# Reshaping a minibinder for 5-formyltetrahydrofolate cyclo-ligase

The binder covers a surface made of the target's N-terminal helix, two loops and a short stretch of strand, mixing charged, aromatic and oily side chains. The target is 5-formyltetrahydrofolate cyclo-ligase from Erysipelothrix sp., or possibly one domain of it, and the binder is a 77-residue helical protein. Every structure and binding effect here is computed, not measured.

Target sequence: MDKLAIRKLMYERRENLKNRDVLDAVILEKAKNISAAHQTIALFYAFNHEVNTVPLISYLLEQGKTVACPVIKAGVMRFMKVESIQDFEMGHFNIMEPVSKIEIDPALFDLIWVPLLAFNNQCYRVGYGKGYYDRFLIQTKGLKVGLAYEVQFIDIAFEDEKDVACDFVVTEVRG

Starting binder: MSLEELELEIIFVRSFLRDLERKLERVRASSGSGGSSKDRAAKARLLRKQYRNSARRLAEVEREYARAKRRERRRRQ

Computed backbone of the complex, before any changes:
Amino acid sequence: MDKLAIRKLMYERRENLKNRDVLDAVILEKAKNISAAHQTIALFYAFNHEVNTVPLISYLLEQGKTVACPVIKAGVMRFMKVESIQDFEMGHFNIMEPVSKIEIDPALFDLIWVPLLAFNNQCYRVGYGKGYYDRFLIQTKGLKVGLAYEVQFIDIAFEDEKDVACDFVVTEVRG
Amino acid sequence: MSLEELELEIIFVRSFLRDLERKLERVRASSGSGGSSKDRAAKARLLRKQYRNSARRLAEVEREYARAKRRERRRRQ
């Protein structure tokens, strides 16, 4: 099964997932516990059936963490500092983007929460097909943690030489 | 974009539109519970804007897919 087939399967599995609010609550509690030991955190703003990270962003800001969220500019993913959950606007790609102009140097992240469509036992990911996270993750030494639902697991070796593994993956079952 | 990439984008945007419909329904269902009317109205406006933008994106991608499909048929002849 190639990456294209895996992506199609995982869009279906993720969309058909039941009890998402309950699963999100379990996942986000684990994410809060892991995040407690870290100060400078890269975190995505959830869209399209992703684990709902919006309460996690608010929580980490309330705990005094440095939080940065991604924007894509000229084909490059950059992480911009966020100070409030109100500091987002909808971008042209229908993705919520931070309004901040303050970029956090990738080398400063202690922890990166990584979105994915699929993951395997070796913690490699199938992403949305643009390679943004693979290119970003080579720039940081921070802990790389996938954030996903367990139905996104697939026990297949799909990774290429350019792919970057997460250190581990958190789901409602693992992590 | 390749034909495969366009197909994936259509699947993604259709899935996102269904997700937005579910979220809008939740906002509407909560209006009878006595929560803040201003906050619910603001959330609904954001969700409707996302819906309109995504519907426009879907139409664009579907047109590109039709063009790419026709080009592939000619190449295979």
């Amino acid at each position: 099964m190639d990456k294209l087939a895996i992506r199609k399967l995982m869009y279906e599995r993720r969309e058909n997932l039941k009890n998402r609010d309950v699963l999100d609550a379990v996942i986000l509690e684990k994410a809060k516990n892991i995040s407690a030991a870290h100060q400078t955190i890269a975190l995505f703003y959830a869209f399209n059936h992703e684990v709902n990270t919006v309460p996690l962003i608010s929580y980490l800001l309330e705990q005094g963490k440095t939080v940065a969220c991604p924007v894509i500019k000229a084909g490059v993913m950059r992480f911009m500092k966020v100070e409030s959950i109100q500091d987002f606007e909808m971008g042209h790609f229908n993705i919520m983007e931070p309004v901040s102009k303050i970029e956090i140097d990738p080398a400063l992240f202690d922890l990166i929460w990584v979105p994915l469509l699929a993951f395997n036992n070796q913690c490699y990911r199938v992403g949305y097909g643009k390679g943004y996270y693979d290119r970003f993750l080579i720039q940081t030494k921070g802990l790389k943690v996938g954030l996903a639902y367990e139905v996104q697991f697939i026990d297949i070796a799909f990774e290429d030489e350019k792919d970057v593994a997460c250190d581990f993956v958190v789901t409602e079952v693992r992590g | 974009m390749s034909l495969e990439e366009l197909e994936l984008e259509i699947i993604f945007v259709r899935s996102f539109l269904r997700d937005l419909e579910r979220k809008l329904e939740r906002v509407r269902a909560s209006s009878g519970s006595g929560g803040s009317s201003k906050d619910r109205a603001a959330k609904a406006r954001l969700l409707r804007k996302q819906y309109r933008n995504s519907a426009r994106r879907l139409a664009e991608v579907e047109r590109e897919y039709a063009r790419a499909k026709r080009r592939e048929r000619r190449r295979r002849q």

The binder's first helix runs past target L4, K8 and Y11 to the loop of F47, N48 and H49. Its second helix meets target M90, N94 and M96. All changes are in the binder, and each mutant is built on and compared with the reference, the best design so far.

## L8W and N53F

What happens with aromatic rings at binder positions 8 and 53?

Result: L8W with N53F gives a poorer predicted binder. Binder L8 rests against target L4, R7 and Y11, while N53, on the second helix, only grazes target M90 and N94. The mutant has no reliable placement on the target, and neither change can be blamed individually.

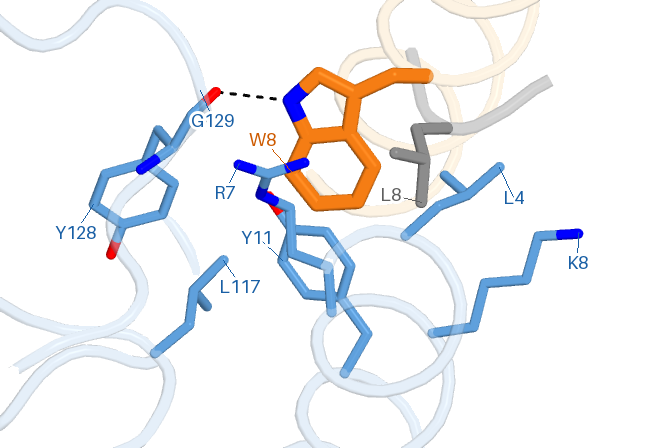
L8W near target L4, R7, K8 and Y11, with the old side chain gray, the new one orange and target residues blue. Only one of the repeated predictions is pictured each time, with dashes for its possible hydrogen bonds; some don't hold up in repeat predictions, and the text doesn't count them.

## L8K

How does lysine fare at position 8?

Result: L8K is expected to hurt greatly. No trustworthy pose emerges. The change puts a positive charge beside target R7 and K8, so repulsion and the loss of leucine's oily contact are plausible causes.

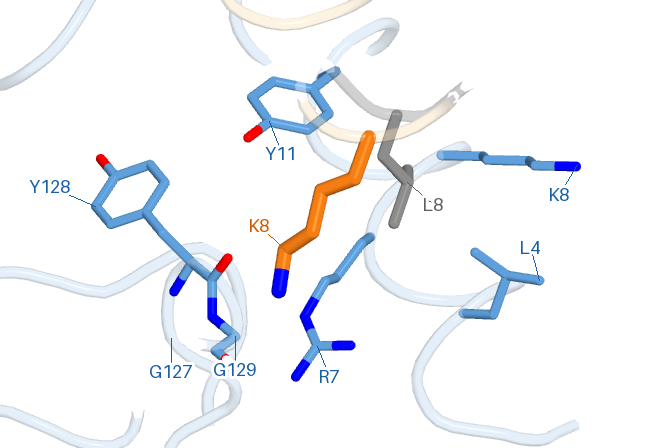
L8K laid onto the reference pose, near target L4, R7, K8 and Y11.

## F12Y and L20Q

What if two first-helix residues become more polar?

Result: With F12Y and L20Q, predicted binding is weaker, and the pose is uncertain. Binder F12 lies against target Y11, F47 and N48, where an added hydroxyl might fit badly. L20 has no steady target contact, but could support the binder's fold. Either change may be responsible.

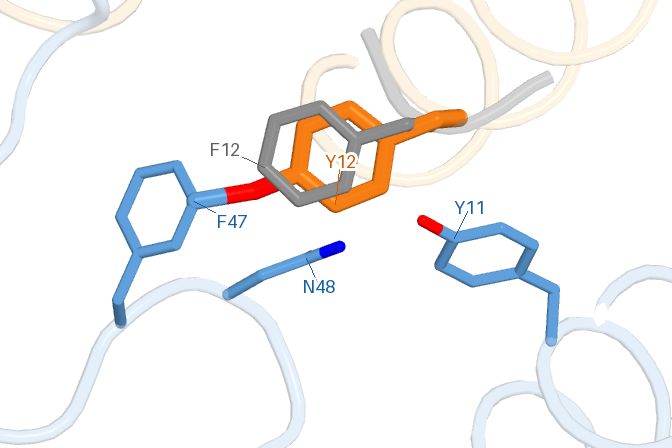
F12Y beside target Y11, F47 and N48.

## L8W

What does tryptophan at position 8 do by itself?

Result: L8W is predicted to be harmful without N53F too, again leaving no dependable pose. The double ring may be too bulky for leucine's place against target L4, R7 and Y11.

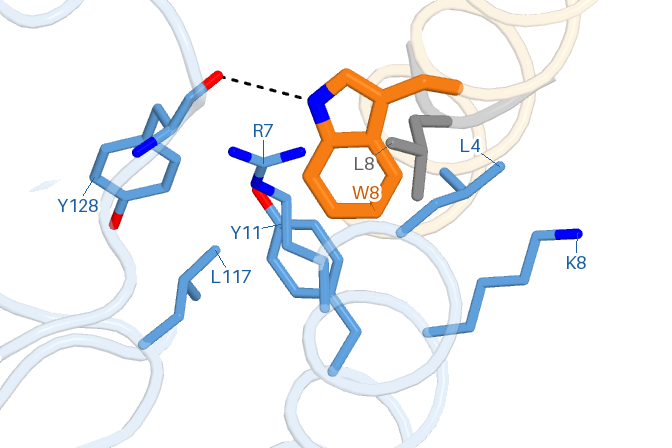
L8W among target L4, R7, K8, Y11 and Y128.

## I11V and F16W

How does a smaller residue at 11 combine with a larger one at 16?

Result: I11V with F16W leaves predicted binding about the same, so the reference stays. Binder F16 touches target N48 and N94, and W16 adds F47 and F93. However, V11 only brushes target Y11, whereas I11 leans on both K8 and Y11. Binder E7 also loses its salt bridge to target K8, and binder R22 its hydrogen bond to H49. Gains and losses may cancel.

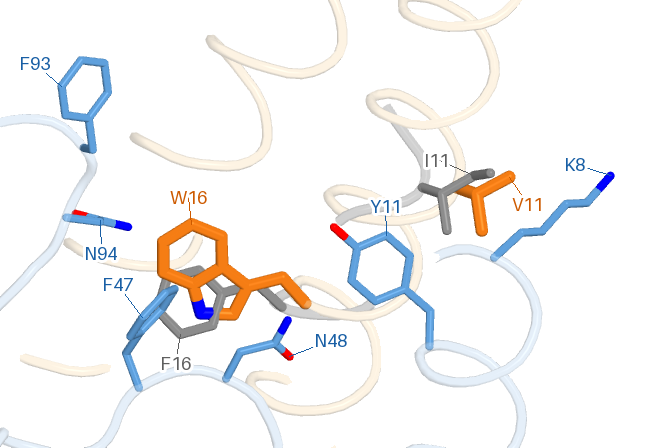
I11V and F16W with target K8, Y11, F47, N48, F93 and N94.

## E4L and L8F

What follows from leucine at position 4 and phenylalanine at 8?

Result: The E4L and L8F mutant is far less likely to bind, by the model, and finds no convincing pose. Both original residues touch target L4. Crowding at position 8 would echo L8W, but the loss of binder E4 could also matter.

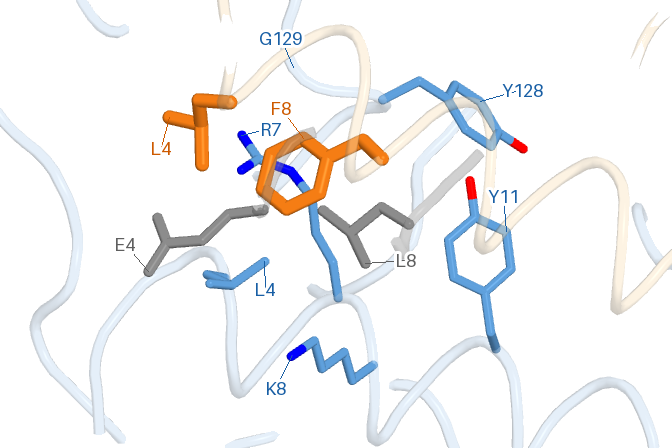
E4L and L8F near target L4, R7, K8 and Y11.

## F16W

What does tryptophan at 16 do when I11 is kept?

Result: F16W makes a better predicted binder and becomes the reference. It keeps phenylalanine's contacts with target N48 and N94, including a backbone hydrogen bond to N48, and also reaches F47 and I95. Spanning both loops more fully seems to outweigh the lost hydrogen bond from binder R22 to target H49. The comparison suggests that I11V offsets this gain in the earlier pair.

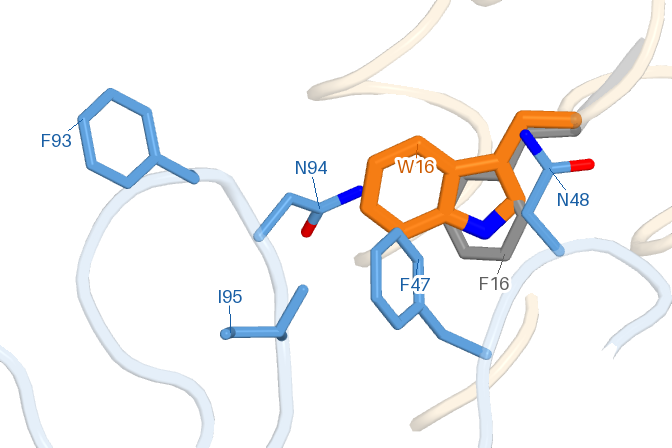
F16W beside target F47, N48, F93, N94 and I95.

## F12H

How does histidine compare with phenylalanine at 12?

Result: F12H is expected to help, and is carried forward. The smaller ring gives up a contact with target Y128 but still sits against Y11, F47 and N48, and adds hydrogen bonds to Y11 and N48. Binder S15 and D19 also gain hydrogen bonds to N48, though S15 loses one to target E15. This site appears to suit a ring that can both pack and pair with polar neighbors.

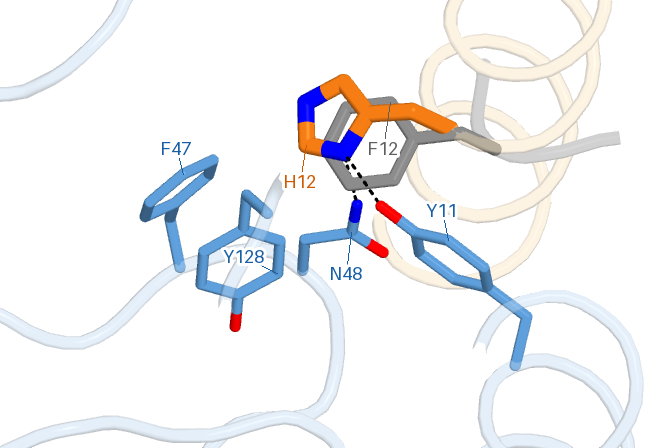
F12H with target Y11, F47, N48 and Y128.

## L8V and I11V

What is the effect of valine at both 8 and 11?

Result: Predicted binding is stronger with L8V and I11V, and both join the reference. Binder V8 keeps target L4 but lets go of R7, while V11 retains K8 and Y11. Binder E5 now touches target L4, and binder S15 regains its bond to target E15. Shorter side chains may let the helices settle together, though neither change is tested alone.

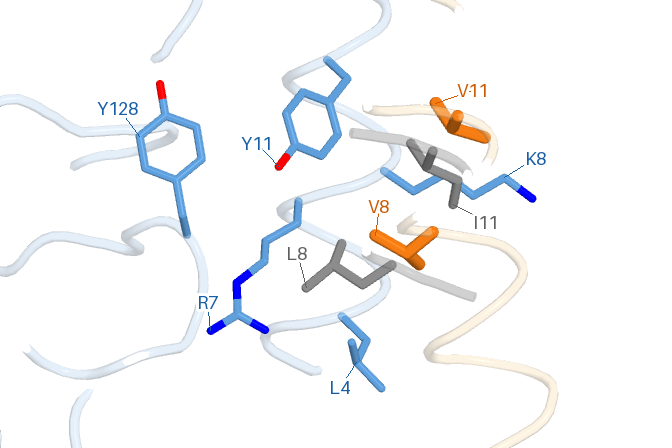
L8V and I11V facing target L4, R7, K8 and Y11.

## D19E

Does the length of the acidic side chain at 19 matter?

Result: D19E makes a much poorer predicted binder. Binder D19 hydrogen-bonds to the target backbone at N48 and H49. Glutamate, one carbon longer, still bonds to H49 but loses N48, and binder H12 loses its backbone bond to N48 too. Aspartate's short reach probably matches this loop in a way that charge alone cannot.

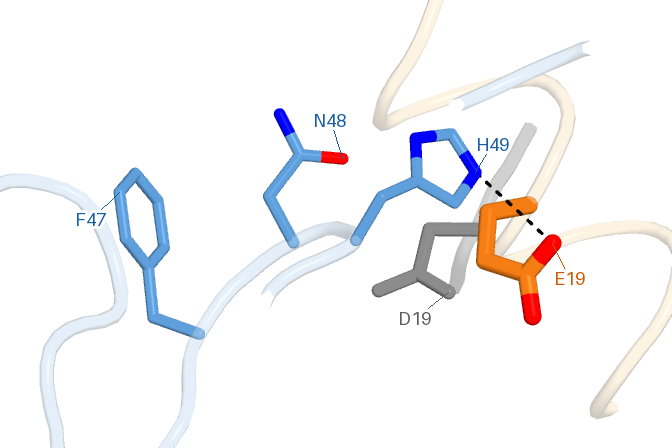
D19E beside target F47, N48 and H49.

## E5R

What if the charge at position 5 is reversed?

Result: E5R is predicted to be very harmful, and no credible pose is found. Binder E5 touches only target L4, which does not explain so large an effect. Arginine might be repelled by nearby target R7 and K8.

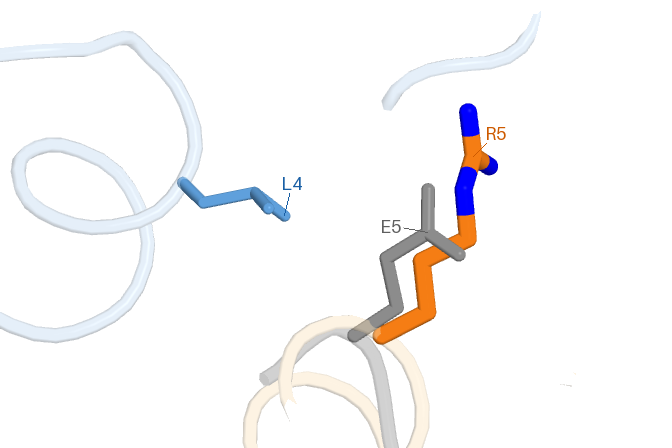
E5R laid onto the reference pose, next to target L4.

## W16L

How does leucine do at position 16?

Result: W16L is expected to hurt. Leucine keeps target F47 and N48 but loses N94, I95 and the backbone bond to N48. It seems too small to bridge the two loops.

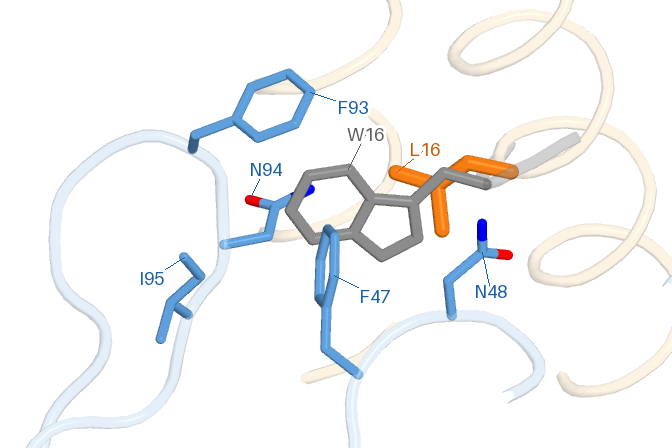
W16L with target F47, N48, F93, N94 and I95.

## L46F

What does a ring at 46, on the second helix, do?

Result: With L46F, predicted binding is much weaker. Binder L46 touches target M96, and phenylalanine adds M90. On the first helix, though, E7 loses its salt bridge to target K8, V11 loses target Y11, and H12 loses target F47. The ring may shift the whole binder, since the local contacts do not explain the drop.

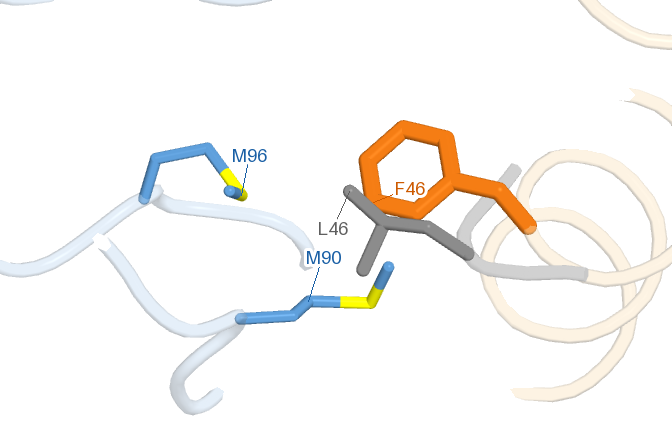
L46F against target M90 and M96.

## K23R

How does arginine compare with lysine at 23?

Result: K23R is predicted to be harmless but no help, and is not kept. Binder K23 skims target N48, and arginine skims A46 and F47 as well. The charge is unchanged, and such faint contacts probably count for little.

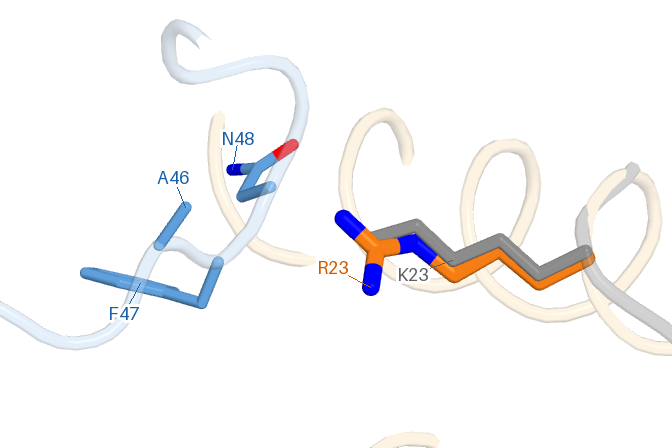
K23R near target A46, F47 and N48.

## W16Y

What about tyrosine at position 16?

Result: The W16Y mutant is less likely to bind, by the model. Tyrosine keeps target F47, N48 and N94 and adds a hydrogen bond to N94, but loses I95 and the backbone bond to N48. As with leucine, binder H12 also loses its hydrogen bond to target Y11. Tryptophan's broad surface appears to be worth more than the new bond.

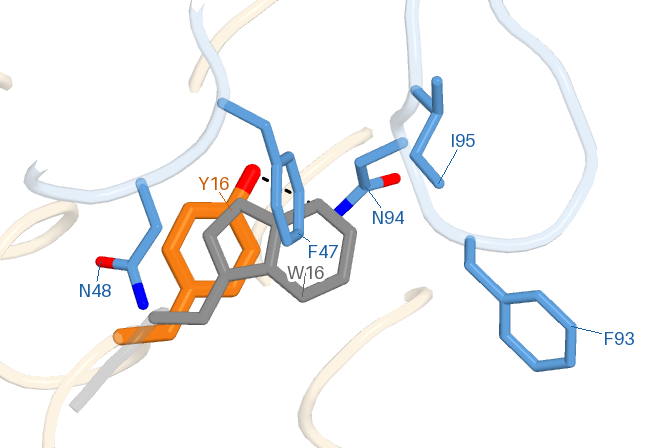
W16Y with target F47, N48, F93, N94 and I95.

## E4R and S15N

What happens with arginine at 4 and asparagine at 15?

Result: E4R with S15N is expected to hurt badly, and the pose becomes unreliable. Binder E4 lies near target D2, so arginine might seem a natural partner. Binder S15, however, hydrogen-bonds to target E15, N48 and H49, a network that the larger asparagine could disrupt. The two effects cannot be separated.

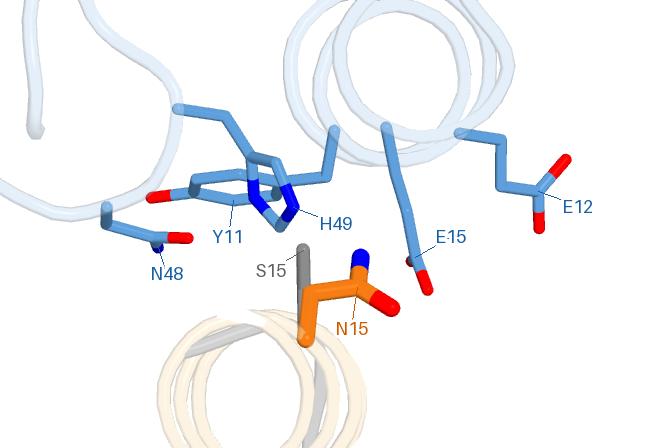
S15N laid onto the reference pose, near target Y11, E15, N48 and H49.

## The resulting design

The best design carries L8V, I11V, F12H and F16W. It is a far better predicted binder than the start, and its modelled interface is confident.

Final binder: MSLEELEVEIVHVRSWLRDLERKLERVRASSGSGGSSKDRAAKARLLRKQYRNSARRLAEVEREYARAKRRERRRRQ

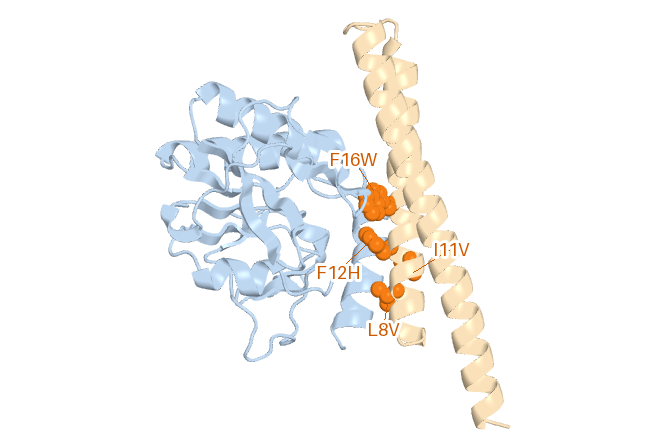
The final complex, with the target pale blue, the binder pale orange and side chains that differ from the start as orange spheres.

## What this target wants from a binder

The predictions favor an interface centered on target Y11 and the F47–H49 loop. Binder position 12 does best with histidine, which packs and hydrogen-bonds there, and position 16 with tryptophan, which reaches across to target N94 and I95. Short polar residues at 15 and 19 complete the network, with the clearer evidence for aspartate at 19.

Along the target's N-terminal helix, the model favors compact oily residues, valines at binder 8 and 11 taken together, with glutamate kept at 5. Binder E7 and R18 form salt bridges with target K8 and E15, although neither is varied. On the binder's second helix, leucine at 46 suits target M96, while Q50, N53 and S54 hydrogen-bond to N94.

The predictions argue against bulky rings at binder 8 or 46, positive charge at 5 or 8, a longer acid at 19, and shrinking the tryptophan at 16.